Client: The target is an endonuclease from Bacteroidota: MKYYVYVLKSTMIEKHYVGFSTNVPRRLREHNAGKNRSTKPYRPYEILFIEAFDNKEGALSREKFLKSGQGREYIKKASWRNPPEADRLNTSPPMAGRI

The starting binder is a nanobody: EVQLVESGGGLVQPGGSLRLSCAASGFTIDDADMIHWVRRAPGKGEELVARIIPLVGSTYYADSVKGRFTISADISKNTAYLQMNSLRVEDTAVYYCARIAFISSRGSGGHVEEHWGQGTLVTVSS

Backbone model:
Amino acid sequence: MKYYVYVLKSTMIEKHYVGFSTNVPRRLREHNAGKNRSTKPYRPYEILFIEAFDNKEGALSREKFLKSGQGREYIKKASWRNPPEADRLNTSPPMAGRI
Amino acid sequence: EVQLVESGGGLVQPGGSLRLSCAASGFTIDDADMIHWVRRAPGKGEELVARIIPLVGSTYYADSVKGRFTISADISKNTAYLQMNSLRVEDTAVYYCARIAFISSRGSGGHVEEHWGQGTLVTVSS
């Protein structure tokens, strides 16, 4: 059984939400349907990234980290891999970096 | 051996269509992975063209290709696709497929695995 930590990004403002679930598709639908108080005002959200875990303890520990100040810095770095628009491509892909 | 291999590029007239494939070997695409299509035009930087996260069916498209390109994945075939319709001269580029996985180790550690293909050339002749 896989456990997921997922990070959502608001499409309206610069805001992220960190969550834990075994069913990310359902949770994303719930967030965008307005069923979560913290995400409701800034819908719709889209997945920024998902981290998979083989055990619940690891997932919960990771969720706690991503909600911390250091976790916010990690999310900023991960965002360049998931840009909303044109800003993602300020650097070459790793394999093509020497073109 | 871990590989991503793009195919389906070639020469096409404006208004034409092409379907790119990205086949993974040496590993299985997890449905929580991100699959990207990135293009590099001559003398230009890279542009993220499309992304899919199969687990949620979430897609992203650059504004320059919305309504013309469709990304998809067939996990059972370990392959992702980019359907390119209504092609324009501006779409001429080398197209790269990338698999991006956010892998966590025990504790608070984690890392990103990136696998990139060698690219496939798409030429839309004017």

How does it sit?

Consultant: Every structure and effect on binding here comes from computation, not experiment. Numbering is sequential along each chain, with no antibody scheme.

The binder's CDR2 lays I53, L55 and V56 over a hydrophobic patch formed by target Y4, V24, P25 and I47. In CDR1, D30 makes a salt bridge with target K2. In CDR3, F102 and S104 meet the target strand carrying F49, E51 and F53, while E114 pairs with target R81. Framework W116 rests on target P93, P94 and M95.

Client: Binder V56 touches target V24, P25 and I47. What happens to binding if we go with V56->L?

Consultant: It is predicted to weaken. Leucine keeps those partners and adds target I50, and binder D31 gains polar contacts. These gains don't explain the decline, though the site may suit a compact side chain. The starting design remains the parent sequence, which changes only when a step improves on it.

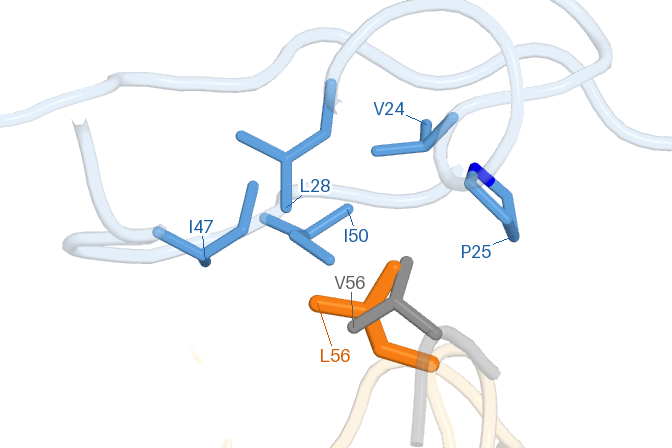
V56->L beside target V24, P25, I47 and I50, with the old side chain gray, the new one orange and target residues blue. Here and below, any dashes link polar atoms that lie close in one sampled model; the text counts only contacts that most of the models share.

Client: R106, in CDR3, only grazes target N55. Does the R106->T variant represent an improvement in binding?

Consultant: No; predicted binding is neither better nor worse. Threonine finds no lasting partner, the binder shifts, and its G109 gains a backbone hydrogen bond to target R62. The arginine side chain probably contributes little, but it stays in the parent sequence.

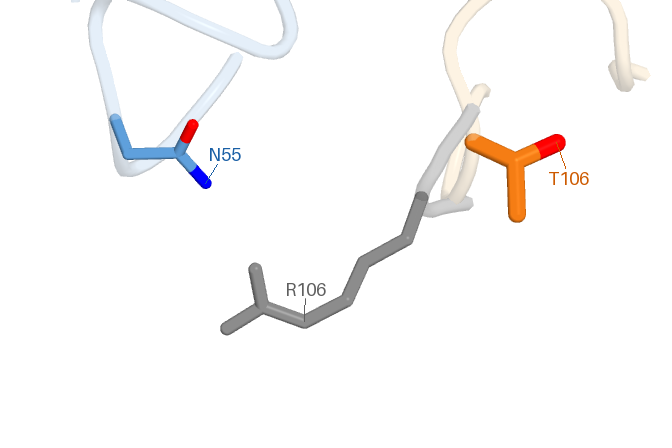
R106->T near target N55.

Client: Binder F102 lies against target F49 and E51. Is binding lost with F102->K?

Consultant: Yes, modelled binding declines. Lysine still touches target E51, pairs backbones with A52 and hydrogen-bonds to Y74, but leaves F49. The binder moves, and its L55 loses target V24. A flexible, charged chain seems a poor substitute for a ring against this strand.

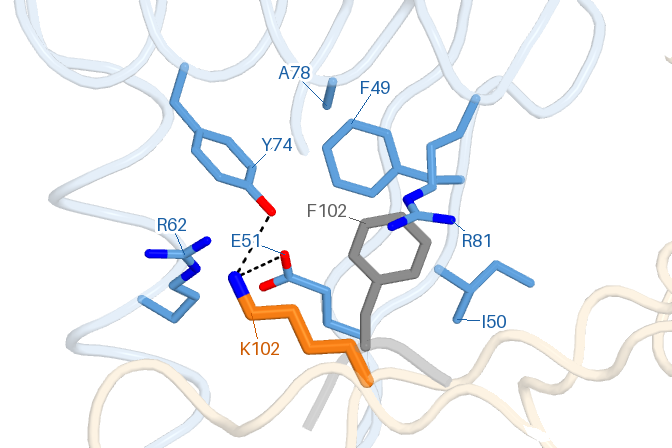
F102->K among target F49, E51 and Y74.

Client: M34, in CDR1, contacts target F49 and N82. What happens to binding with M34->S?

Consultant: It improves in the prediction. Serine has no stable contact of its own, but the binder resettles: its F102 trades target F49 for F53 and R62, and its S108 moves from target F65 to S61. Removing bulk may let the loops seat better. This mutation joins the parent sequence.

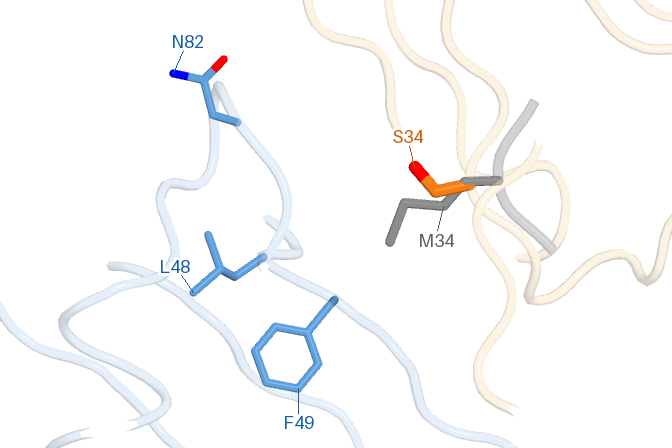
M34->S beside target L48, F49 and N82.

Client: S58, in CDR2, just brushes target I47. Is the S58->I variant an improvement?

Consultant: No, a large predicted regression. Isoleucine reaches target L28 and I47, but the binder shifts, and its F102 and S108 give up the contacts they just gained. Extra bulk here probably disturbs the seating of the whole interface.

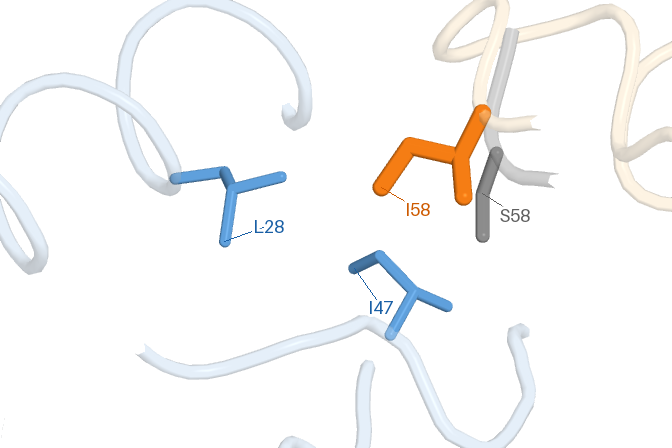
S58->I next to target L28 and I47.

Client: Binder L55 now nestles against target Y4, V24 and I50. Is binding lost with L55->H?

Consultant: Yes, computed binding falls sharply. Histidine holds target Y4 and I50 but loses V24. A flat, polar ring is likely a poor match for this greasy patch, and new packing elsewhere doesn't compensate.

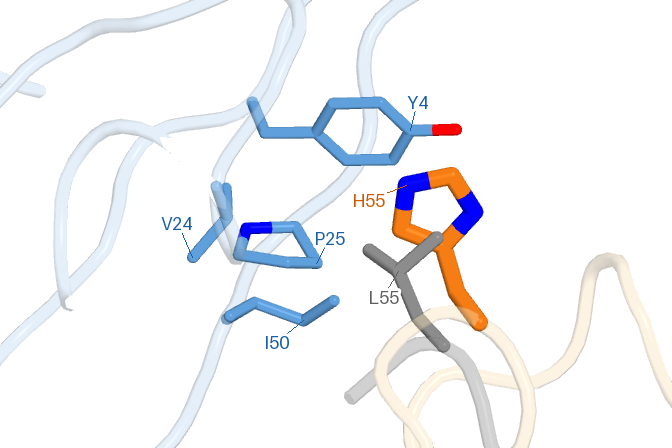
L55->H with target Y4, V24, P25 and I50.

Client: A32, in CDR1, sits against target Y4. What happens if we go with A32->M?

Consultant: Predicted binding gets much weaker. The binder can't be placed reliably, so there are no new contacts to read. Possibly the space beside target Y4 fits a methyl group and little more.

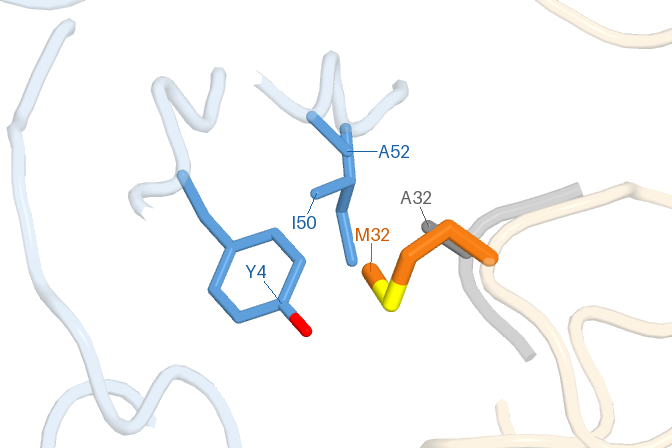
A32->M with target Y4, I50 and A52.

Client: Back to binder L55, on target Y4, V24 and I50. Does L55->V improve binding?

Consultant: No, the prediction is a severe regression, with no trustworthy arrangement of the complex. Valine is hydrophobic but shorter, and it branches closer to the backbone. Together with the histidine result, this suggests the position needs both leucine's reach and its nonpolar surface in this parent sequence.

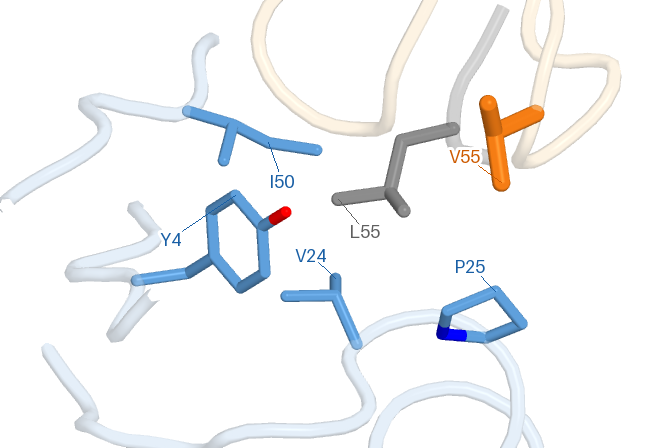
L55->V with target Y4, V24, P25 and I50.

Client: R51, in CDR2, hydrogen-bonds to the backbone of target I47. Is binding lost with R51->Y?

Consultant: Yes, it is expected to drop steeply. Tyrosine makes no persistent contact, and the binder shifts, its F102 sliding back to target F49. Arginine's long, flexible chain can probably deliver a hydrogen bond where a rigid ring cannot.

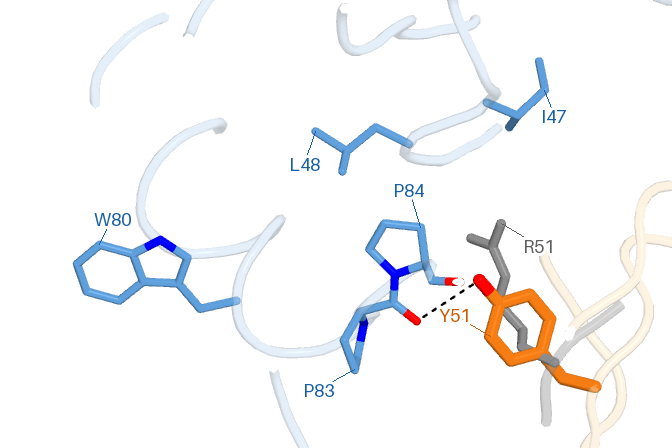
R51->Y near target I47, L48 and W80.

Client: Binder I53 leans on target I47. What does I53->T do to binding?

Consultant: It gets weaker in the model. The binder moves, and threonine only skims target I50. A smaller, more polar side chain presumably covers too little of this hydrophobic strand.

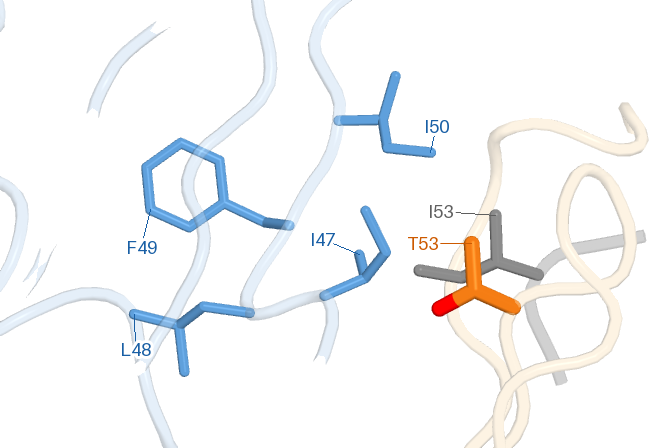
I53->T along target I47, L48, F49 and I50.

Client: Binder S104 touches target F53. Does the S104->L variant bind better?

Consultant: No, it's a predicted regression. Leucine meets the same ring, while the binder shifts, picking up some packing elsewhere but parting its S108 from target S61. Hydrophobic bulk alone apparently doesn't suit a site flanked by the target's acidic E51 and D54.

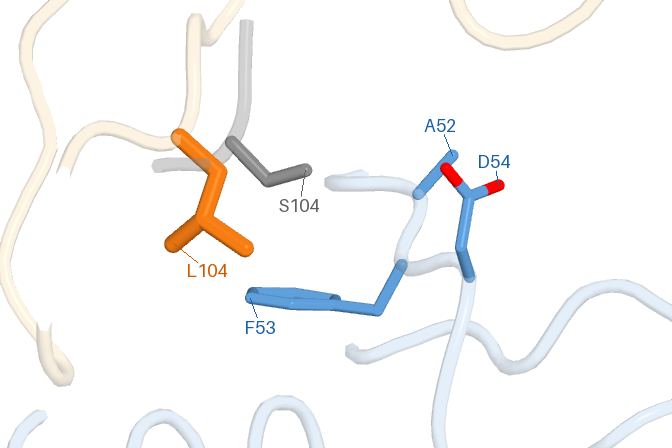
S104->L beside target A52, F53 and D54.

Client: S108, in CDR3, rests on target S61. Is binding lost with S108->Q?

Consultant: Yes, modelled binding declines heavily. The new residue makes a backbone hydrogen bond to target R62, but binder F102 leaves target F53 and R62 for F49. The longer side chain may push the loop out of its preferred position.

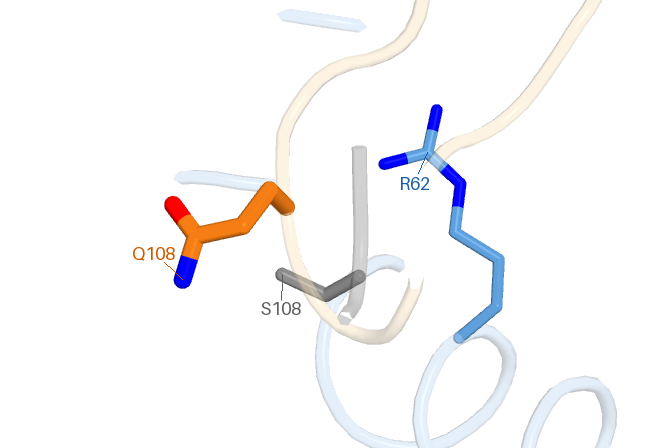
S108->Q near target R62, with the old binder laid onto the new pose.

Client: D31, in CDR1, makes only glancing contact with target Y4. What happens with D31->Y?

Consultant: Binding is predicted to be far weaker. Tyrosine spreads across target Y4, N23, V24, P25 and I50, but the binder moves and its L55 loses target Y4 and I50. The ring may compete with CDR2 for the same patch, though contacts alone don't explain so large a drop.

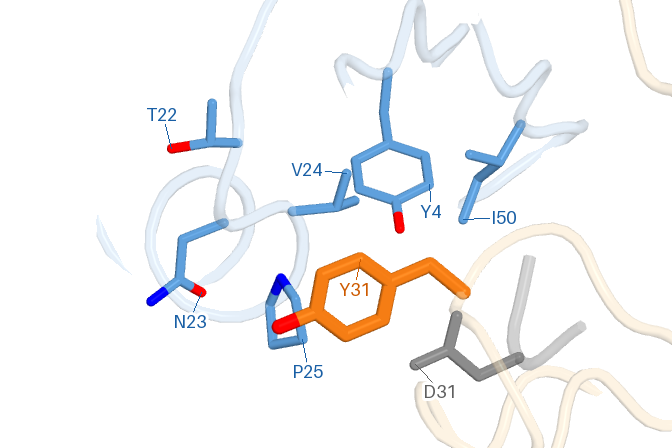
D31->Y among target Y4, N23, V24, P25 and I50.

Client: T28, also in CDR1, has no regular partner on the target. Is T28->D an improvement?

Consultant: No, computed binding regresses. Aspartate has no partner either, yet the binder shifts, and its V56 replaces its L55 against target I50. The effect is probably indirect, perhaps through loop shape or added charge near binder D30 and D31.

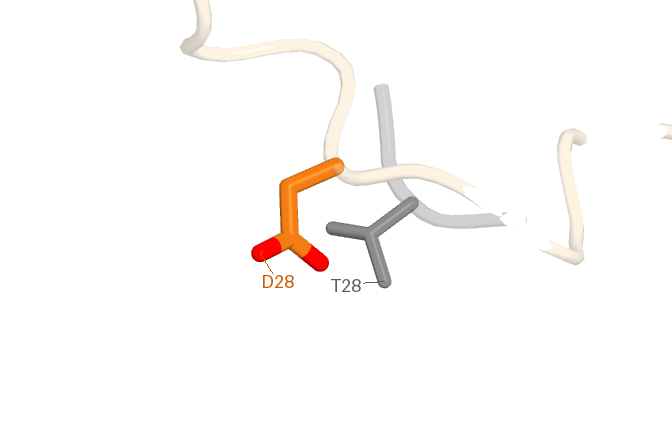
T28->D, with the old binder laid onto the new pose and no target residue close enough to draw.

Client: Take binder I53 again, against target I47. Is binding lost with I53->F?

Consultant: No, it's gained, according to the prediction. Phenylalanine spans target I47 and I50. As the binder resettles, its D30 and D31 lie against target Y4, and D31 hydrogen-bonds to the backbone of target V24. In exchange, binder L55 leaves target Y4 and I50, and binder F102 leaves target F53. Given the threonine result, a larger hydrophobic surface seems to suit this position. The parent sequence now carries M34->S and I53->F.

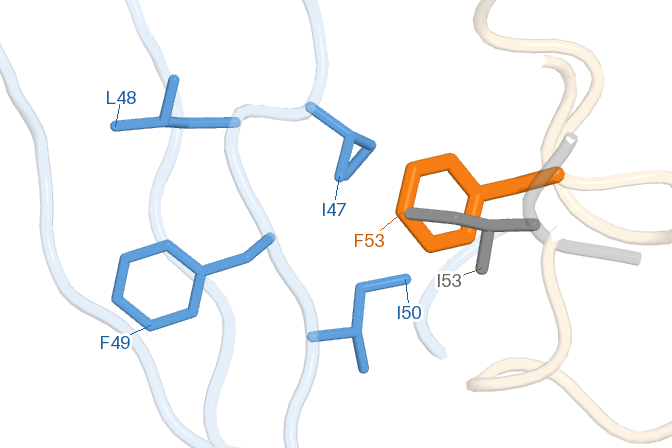
I53->F along target I47, L48, F49 and I50.

Client: H111, in CDR3, contacts target L89. What happens to binding if we go with H111->G?

Consultant: It weakens greatly in the model. Glycine scarcely reaches target Y74, and the binder shifts, undoing the new contacts of its D30 and D31. Removing the ring likely costs packing and also loosens the loop.

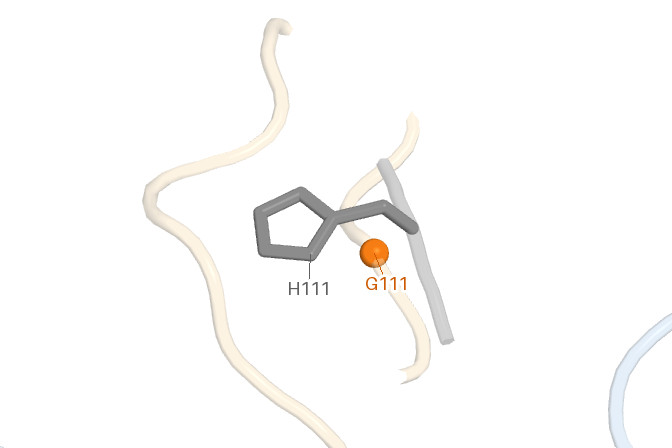
H111->G, with the old binder laid onto the new pose and no target residue near enough to show.

Client: Binder F102 now touches target E51 and P83 and pairs backbones with target A52. Does F102->W represent an improvement?

Consultant: No, a regression in predicted binding. Tryptophan keeps target E51 and the backbone bond but loses P83. Since lysine also falls short, phenylalanine's size and shape probably matter beyond simply being aromatic.

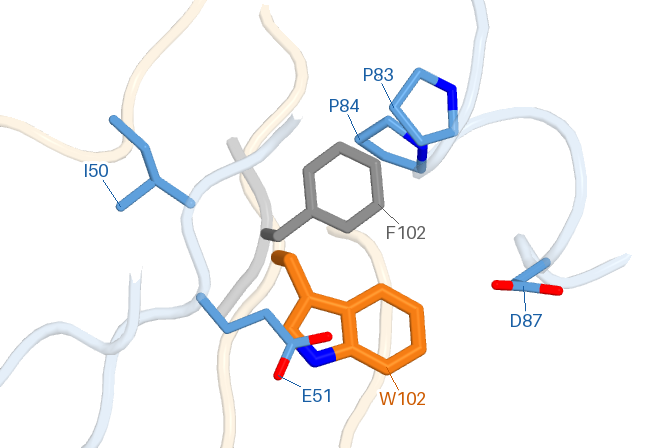
F102->W near target I50, E51 and P83.

Client: Binder S104 now shares a backbone hydrogen bond with target A52. Is binding lost with S104->H?

Consultant: No, a gain is predicted. Histidine keeps that bond, adds a backbone pairing with target D54, hydrogen-bonds to target E51 and lies against target F53. Binder R106 also gains a backbone hydrogen bond to target D54. Unlike leucine, histidine offers both a packing surface and polar atoms, which plausibly explains the difference, although the two mutations start from different parent sequences. This one is kept.

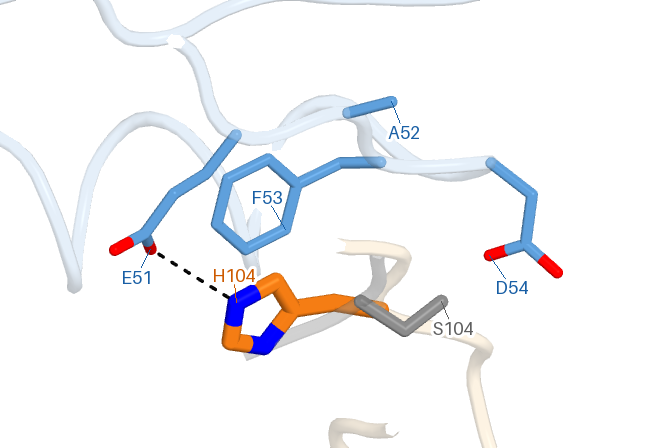
S104->H beside target E51, A52, F53 and D54.

Client: Which design comes out best overall?

Consultant: The one combining M34->S, I53->F and S104->H. Its predicted binding is far better than the starting design's, and its interface is modelled with confidence.

Its sequence is: EVQLVESGGGLVQPGGSLRLSCAASGFTIDDADSIHWVRRAPGKGEELVARIFPLVGSTYYADSVKGRFTISADISKNTAYLQMNSLRVEDTAVYYCARIAFIHSRGSGGHVEEHWGQGTLVTVSS

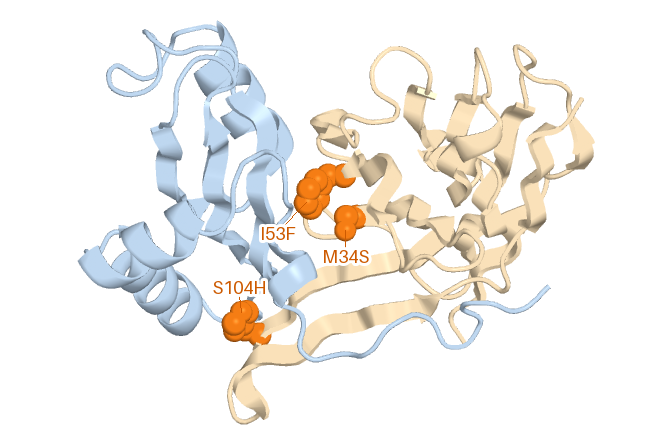
The whole final complex, with the target pale blue, the binder pale orange and the side chains from M34->S, I53->F and S104->H as orange spheres.

Client: So what does this target want from a binder?

Consultant: The predictions favor well-fitted hydrophobic cover from CDR2: binder F53 on target I47 and I50, and compact V56 on target V24, P25, L28 and I47. Leucine is preferred at binder position 55, though that comparison predates I53->F. Alongside them, binder R51 and S58 hydrogen-bond to the target's backbone.

In CDR1 they favor small side chains, with A32 against target Y4 and I50 and serine at 34, while D30 and D31 supply polar bonds to target K2, Y4 and the backbone of V24.

In CDR3 they favor backbone pairing with target A52 and D54, supported by phenylalanine at binder position 102 and a ring that can hydrogen-bond at 104. Binder S108 and H111 are best retained, perhaps for loop shape. Salt bridges from binder D63 and E114 to target R81 and R88, and binder W116 on target P93 and P94, extend the interface, though no step tests them.

They argue against added bulk at binder positions 31, 32, 56, 58 and 108, polar replacements at 53, 55 and 102, and aspartate at 28. Extra contacts at one residue are a poor guide, since they often come with weaker predicted binding when the rest of the binder moves.